How does a small helical binder hold a surface where oily side chains lie among charged ones? That is the problem posed by this site on a virulence factor domain-containing protein from Actinomycetota, where nonpolar groups can be covered but charges need either water or a partner. All structures and binding effects described here are computed predictions, not laboratory measurements.

Target sequence: MASSLITIYWRDIPAQITAQSGRVREKALLDPRFQLAIDQAAMVAGLSSTDDYVRQWRRETQDCGTDLAAVVAEELKKIEASYPPERVKNLVRSGGVESSDDE

Starting minibinder, 93 residues: SREEEDERTLERLRPRIDEFQLIFGYAMLSGGDVREAVRAILRELGLERSSLRVKIRFFRDLSIAAGEYAPDSPEYREGKRRYERFIAEIRRR

This is the structural model for those sequences.
Amino acid sequence: MASSLITIYWRDIPAQITAQSGRVREKALLDPRFQLAIDQAAMVAGLSSTDDYVRQWRRETQDCGTDLAAVVAEELKKIEASYPPERVKNLVRSGGVESSDDE
Amino acid sequence: SREEEDERTLERLRPRIDEFQLIFGYAMLSGGDVREAVRAILRELGLERSSLRVKIRFFRDLSIAAGEYAPDSPEYREGKRRYERFIAEIRRR
Repeated sequence: MASSLITIYWRDIPAQITAQSGRVREKALLDPRFQLAIDQAAMVAGLSSTDDYVRQWRRETQDCGTDLAAVVAEELKKIEASYPPERVKNLVRSGGVESSDDE
Repeated sequence: SREEEDERTLERLRPRIDEFQLIFGYAMLSGGDVREAVRAILRELGLERSSLRVKIRFFRDLSIAAGEYAPDSPEYREGKRRYERFIAEIRRR
């Protein structure tokens, strides 16, 4: 009966949330501003090839409750609130990498 | 304009996401060679000379679609089977 919440990132920029249990899935894309940010950050990063770009995708997985739609809706709110426009702008400027030097 | 041409190309390719998502998911998540998979897919779709923007956007959408499957799922195992067949076919050419 385990349910999983999967968050997909390009480098440190979130893109998608999926909650799943067995073959049942509920997914949501983040606000279009995150898709745009990923495109811009990839250009800033100066990646030399498509496979270099693709290697930057990563997934984070955690256990979640069984109401998959509610899980996704709640996580969507948390992530979008955690990435105000200024944070996303800084991520773009750094090529999608959260800067530890500026902390 | 170049941006309009790129968007038309991406719209034409949108149905191909489903075709390749299982193959690419396997390449990205576990035992596959993602570099070889990217090159093979670009060749199969005729995208080798496309702009970097088109390539990045297509693989963005493909990567998002492919990452929905757990490593031990039936979809993942089918992806492994399709990946091995696709790569073997490309290598024979």

Each round makes one mutation in the parent, the best binder so far, and is judged against it.

In helix 2, the binder's L42 only grazes target T50. What's the verdict on L42E?

Result: Favourable, with a large predicted gain in binding. E42 hydrogen-bonds to T50, whose hydroxyl probably suits a carboxylate better than a hydrocarbon. Binder Y69 also gains a backbone hydrogen bond to target R59. L42E joins the parent.

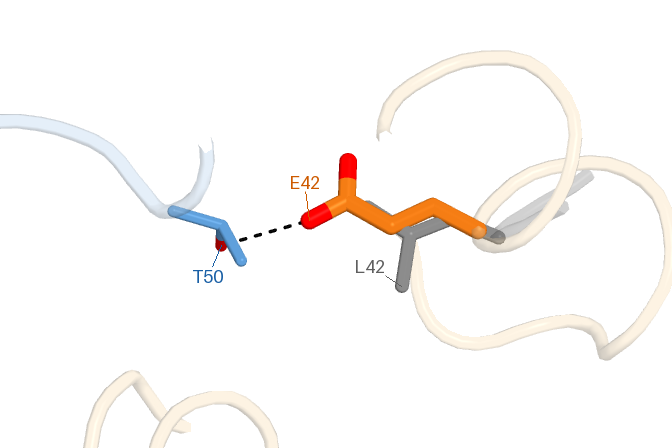
L42E beside target T50, with the old side chain in gray, the new one in orange and the target's residues in blue. Dashes in these pictures mark polar contacts in a single prediction; the text goes by what most predictions agree on, which may be fewer bonds.

Binder V38, also in helix 2, rests against target T50, D51 and V54. What happens to binding if V38L is introduced?

Result: Predicted binding decreases sharply, and the parent keeps valine. Leucine retains T50 and V54 but loses D51, which suggests that the longer side chain fits this space poorly.

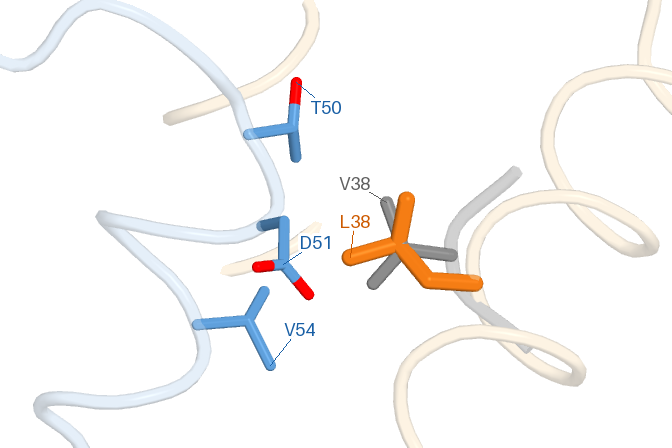
V38L with target T50, D51 and V54.

Binder P74, in helix 4, just brushes target R23. Does P74D tighten or loosen the modelled complex?

Result: Neither, to any clear degree, so proline stays. The aspartate forms a salt bridge with R23, perhaps too exposed to water to add much.

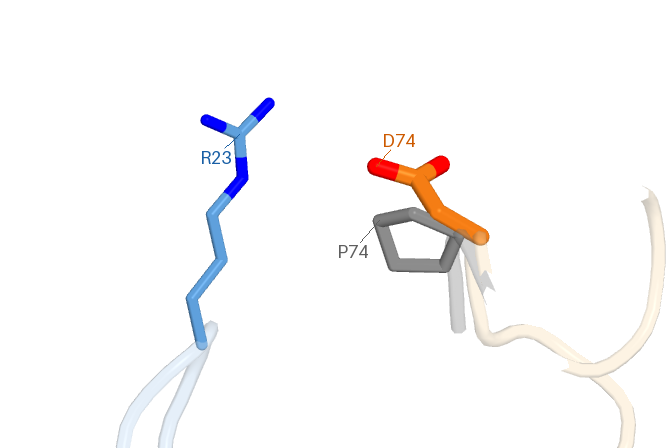
P74D with target R23.

Binder G67, in helix 3, makes only glancing contact with target I6, I8 and R59. Would G67L compromise the binder's hold?

Result: Unlikely; the hold is predicted to tighten. Leucine lies against I8, W57 and R59 on the target's strands and makes a backbone hydrogen bond to R59. It probably covers nonpolar surface that glycine leaves open. The parent now carries L42E/G67L.

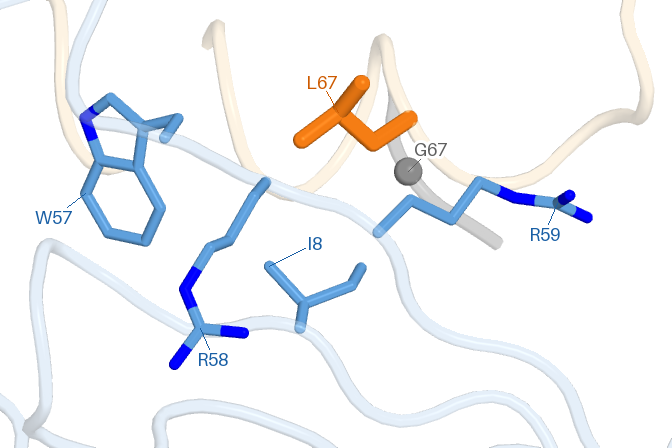
G67L with target I8, W57, R58 and R59.

The binder's loop residue Y69 leans on target R25. Does Y69H strengthen, weaken or preserve binding?

Result: It roughly preserves it, by the model's estimate, and is not kept. Histidine hydrogen-bonds to R25, apparently an even trade for the tyrosine's packing.

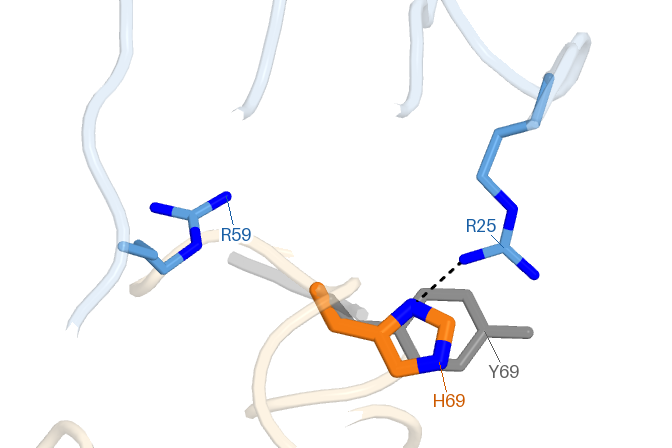
Y69H with target R25 and R59.

In the same loop, E68 touches target R25, forms a salt bridge with K27 and has a backbone hydrogen bond to R59. Is binding better after E68L, or not?

Result: Not better; predicted binding is about the same, and E68 remains. Leucine sits against target T18 and R25, which may offset the lost polar interactions.

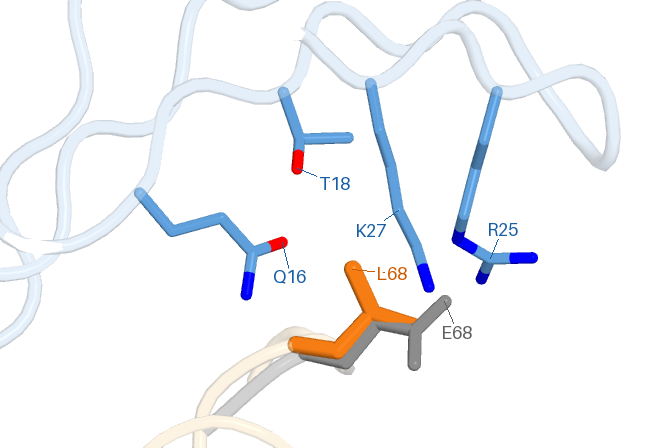
E68L with target Q16, T18, R25 and K27.

Further along the loop, binder A70 scarcely reaches target R59. What's the verdict on A70P?

Result: Neutral, with little change in computed binding. Proline meets target Q20, while binder E68 loses its backbone hydrogen bond to R59, so gain and loss may cancel. The parent keeps alanine.

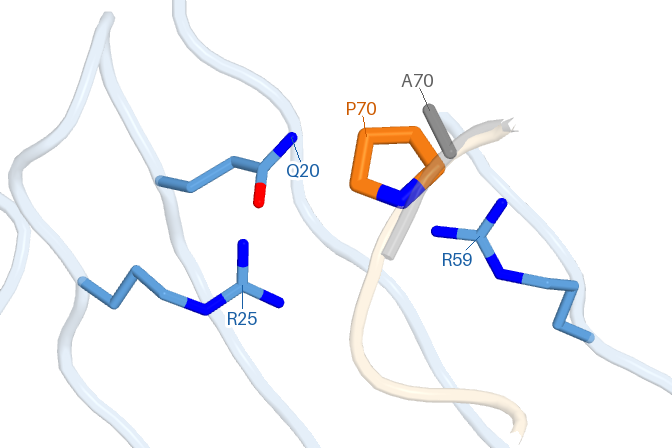
A70P with target Q20, R25 and R59.

Binder R60, in helix 3, lies against target Q35, D39 and W57, with a hydrogen bond to Q35 and a salt bridge to D39. What happens to binding with R60F?

Result: Binding is predicted to decrease, so arginine stays. The ring contacts target Q35, I38 and W57, but this packing apparently cannot repay the loss of the hydrogen bond and salt bridge.

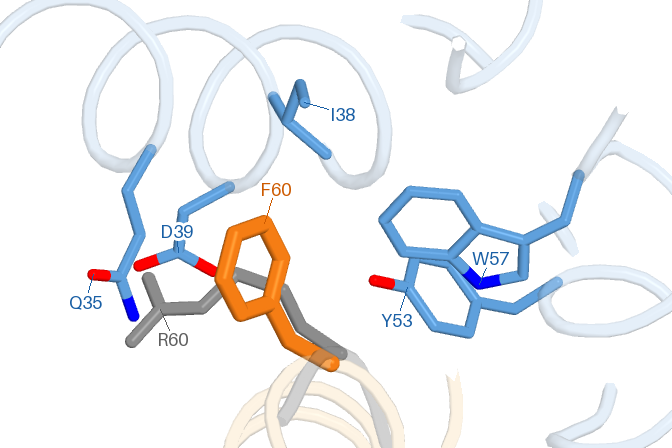
R60F with target Q35, I38, D39, Y53 and W57.

Binder F24, in helix 1, presses against target V54. In the model, does F24Y tighten or loosen the complex?

Result: It loosens the modelled complex and is set aside. Tyrosine still touches V54, but binder M28, V34 and V38 lose contact with target W57, V54 and D51, respectively, as other contacts form. The added hydroxyl may be too bulky or too polar for this spot.

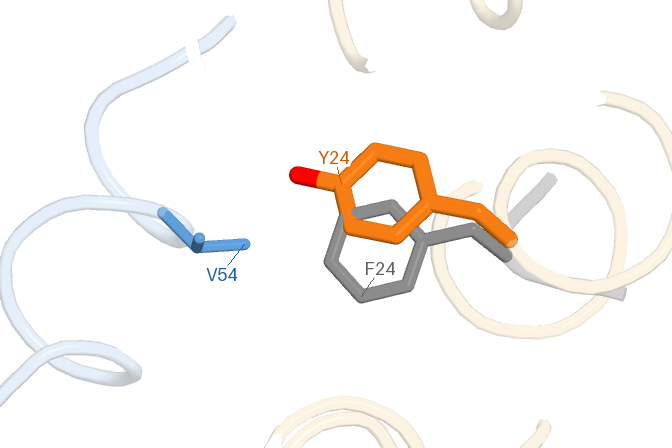
F24Y with target V54.

Binder F59, in helix 3, nestles against target T50, Y53 and V54. Would F59E compromise the hold?

Result: Yes, severely, according to the prediction, and F59 is retained. Glutamate reaches the same residues, but it probably pays heavily for burying a charge against largely nonpolar surface.

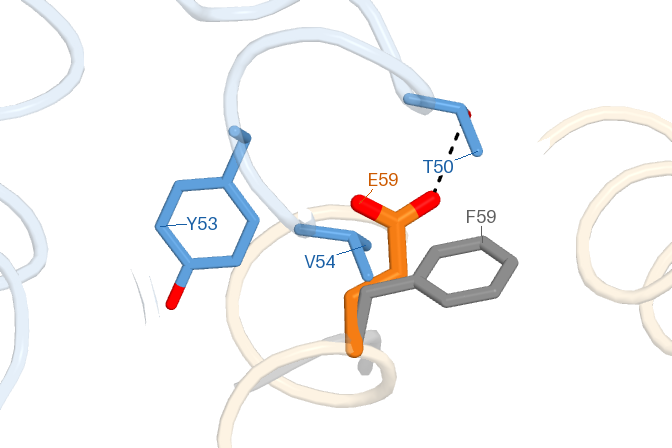
F59E with target T50, Y53 and V54.

Binder V34, in helix 2, touches target V54. Does V34Y strengthen, weaken or preserve binding?

Result: It weakens it, by the computed estimate, so valine remains. Tyrosine spreads across target D51, V54 and R55, while binder M28 loses V54. The large ring may be gaining its contacts at the expense of nearby packing.

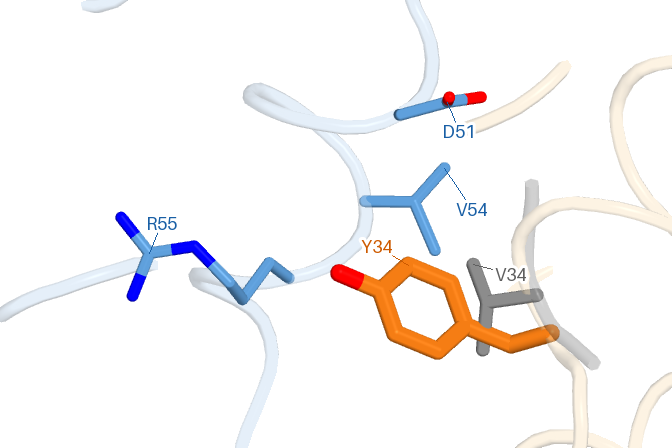
V34Y with target D51, V54 and R55.

The parent's R60 hydrogen-bonds to target Q35, pairs with D39 and rests on W57. Is binding better after R60Q, or not?

Result: No, it is predicted to be much worse, and the parent stands. Glutamine keeps only W57. Like phenylalanine it lacks the positive charge, and it also offers less packing surface, which could explain the larger drop.

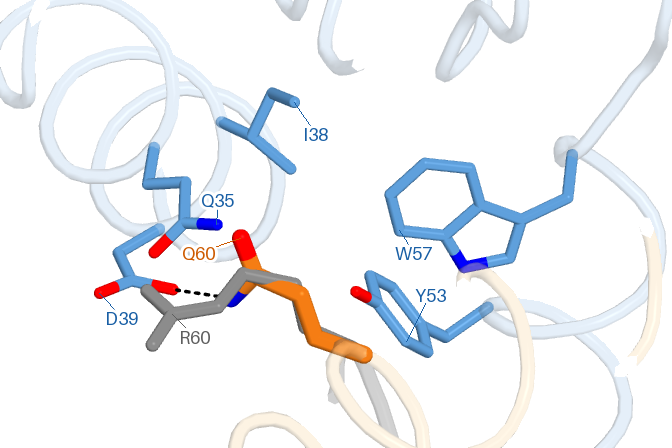
R60Q with target Q35, I38, D39, Y53 and W57.

The ring of binder F59 spans target T50, Y53 and V54. What's the verdict on F59V?

Result: Unfavourable, with far weaker predicted binding, so phenylalanine stays. Valine retains T50 and Y53 but loses V54, and the binder shifts on the target. Taken with F59E, this suggests that the position needs size as well as nonpolar character.

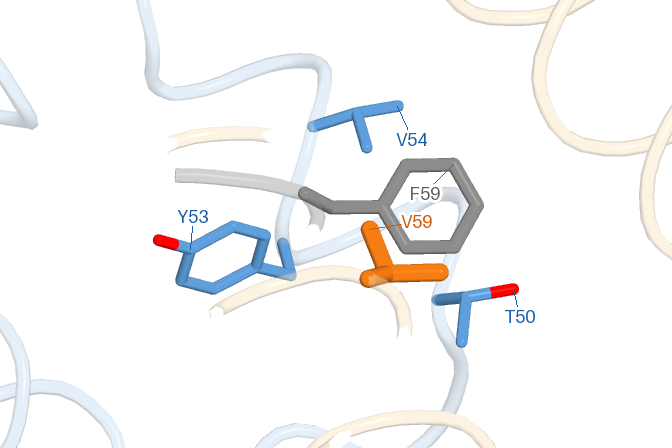
F59V with target T50, Y53 and V54.

Binder R35, in helix 2, lies alongside target D51. What happens to binding if R35Y is introduced?

Result: Modelled binding decreases, and the mutation is dropped. Tyrosine touches target D51 and R55 and hydrogen-bonds to R55, so its own contacts do not explain the decline. Removing a positive charge near D51 may contribute.

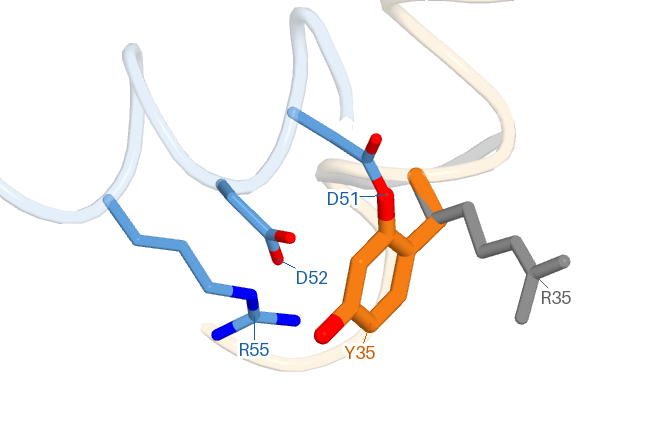
R35Y with target D51, D52 and R55.

Binder S63, in helix 3, sits against target W57. Does S63W tighten or loosen the modelled complex?

Result: It loosens the modelled complex greatly, so serine is retained. Tryptophan still meets W57, but binder M28 loses that contact, and binder V34 and V38 lose target V54 and D51, respectively. There is probably too little room for so large a ring.

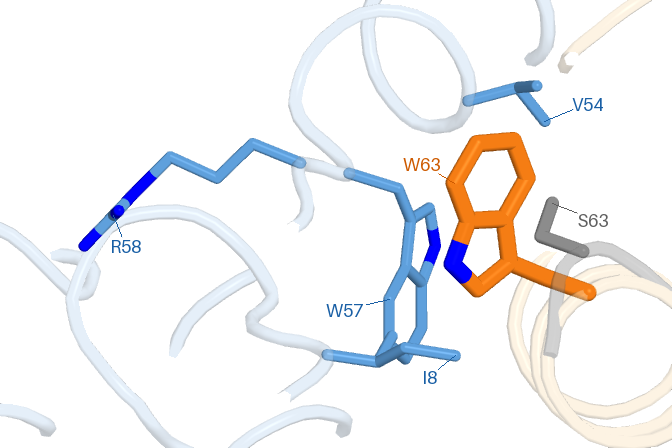
S63W with target I8, V54, W57 and R58.

In the current parent, R57 of helix 3 only skims target D39. Would R57H compromise the hold?

Result: Unlikely; the predicted hold stays about the same. Histidine has no lasting contact with the target, suggesting that this position contributes little. The parent is unchanged.

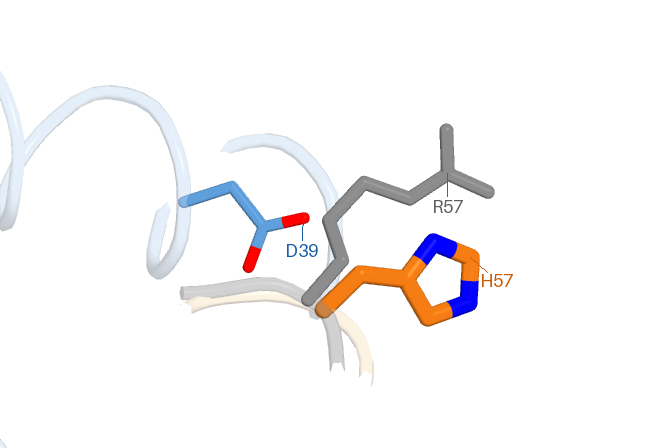
R57H with target D39.

Back in helix 1, binder F24 still rests on target V54. Does F24L strengthen, weaken or preserve binding?

Result: It strengthens it, by the model's estimate, and joins the parent. Leucine keeps V54, while binder V38, E42 and I64 gain packing against target V54, T50 and I8, respectively. Some contacts go, including those of I64 with target A15 and Q16. Given the result with tyrosine, a smaller nonpolar side chain may let its neighbours settle closer.

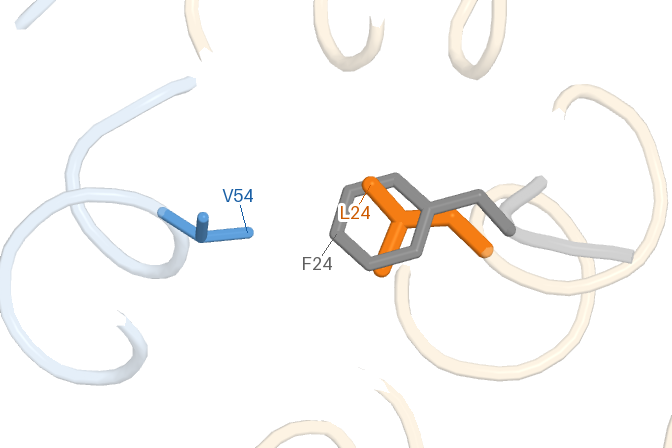
F24L with target V54.

Binder I56, in helix 3, contacts target D39, A42, M43 and Y53, with a backbone hydrogen bond to Y53. Is binding better after I56L, or not?

Result: Not better; computed binding is essentially unchanged, and isoleucine stays. Leucine loses D39 and the hydrogen bond but keeps A42, M43 and Y53, so that nonpolar packing may be what matters.

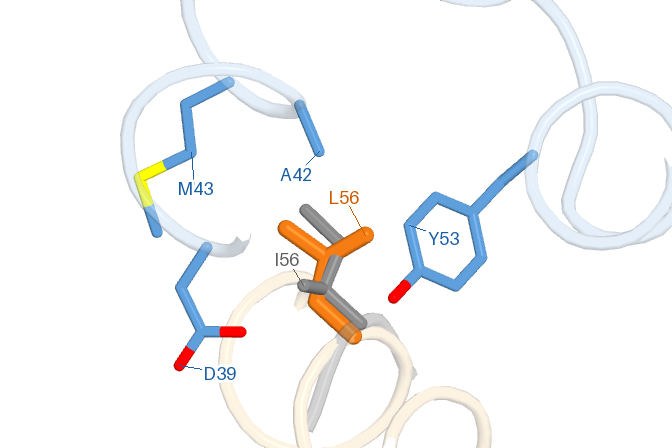
I56L with target D39, A42, M43 and Y53.

The best design overall carries F24L/L42E/G67L. It is predicted to bind far better than the starting binder, and its interface is modelled with confidence.

Final sequence: SREEEDERTLERLRPRIDEFQLILGYAMLSGGDVREAVRAIERELGLERSSLRVKIRFFRDLSIAALEYAPDSPEYREGKRRYERFIAEIRRR

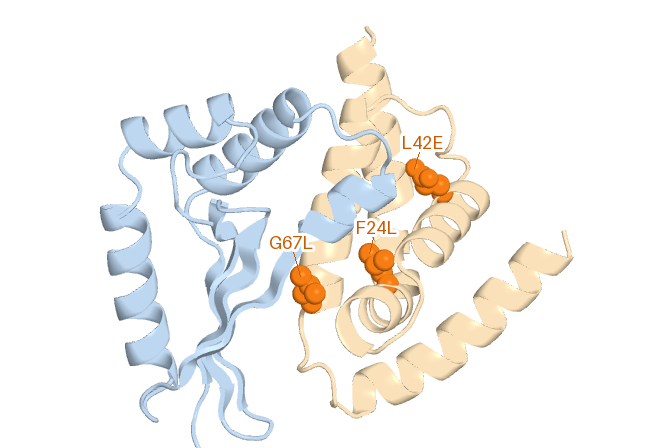
The whole final complex, with the target in pale blue, the binder in pale orange and the side chains of F24L/L42E/G67L as orange spheres.

What does this target want from a binder? The predictions favour well-fitted nonpolar side chains with polar partners at particular spots. Around target T50, Y53 and V54, that means the large ring of binder F59, supported by L24 and the compact V34 and V38. Around target I8 and W57, it means aliphatic side chains at binder positions 64 and 67, beside the small S63. Isoleucine or leucine at binder position 56 covers target A42 and M43.

Among polar groups, the predictions favour binder E42 as a hydrogen-bond partner for target T50, binder R60 for target Q35 and D39, and binder R35 near target D51. The mutations tried at binder positions 57, 68, 69, 70 and 74 make little predicted difference, even when they add a hydrogen bond or salt bridge. The changes to avoid, on these predictions, are extra bulk at binder positions 24, 34, 38 and 63, a charged or small side chain at 59, and the loss of arginine at 35 or 60.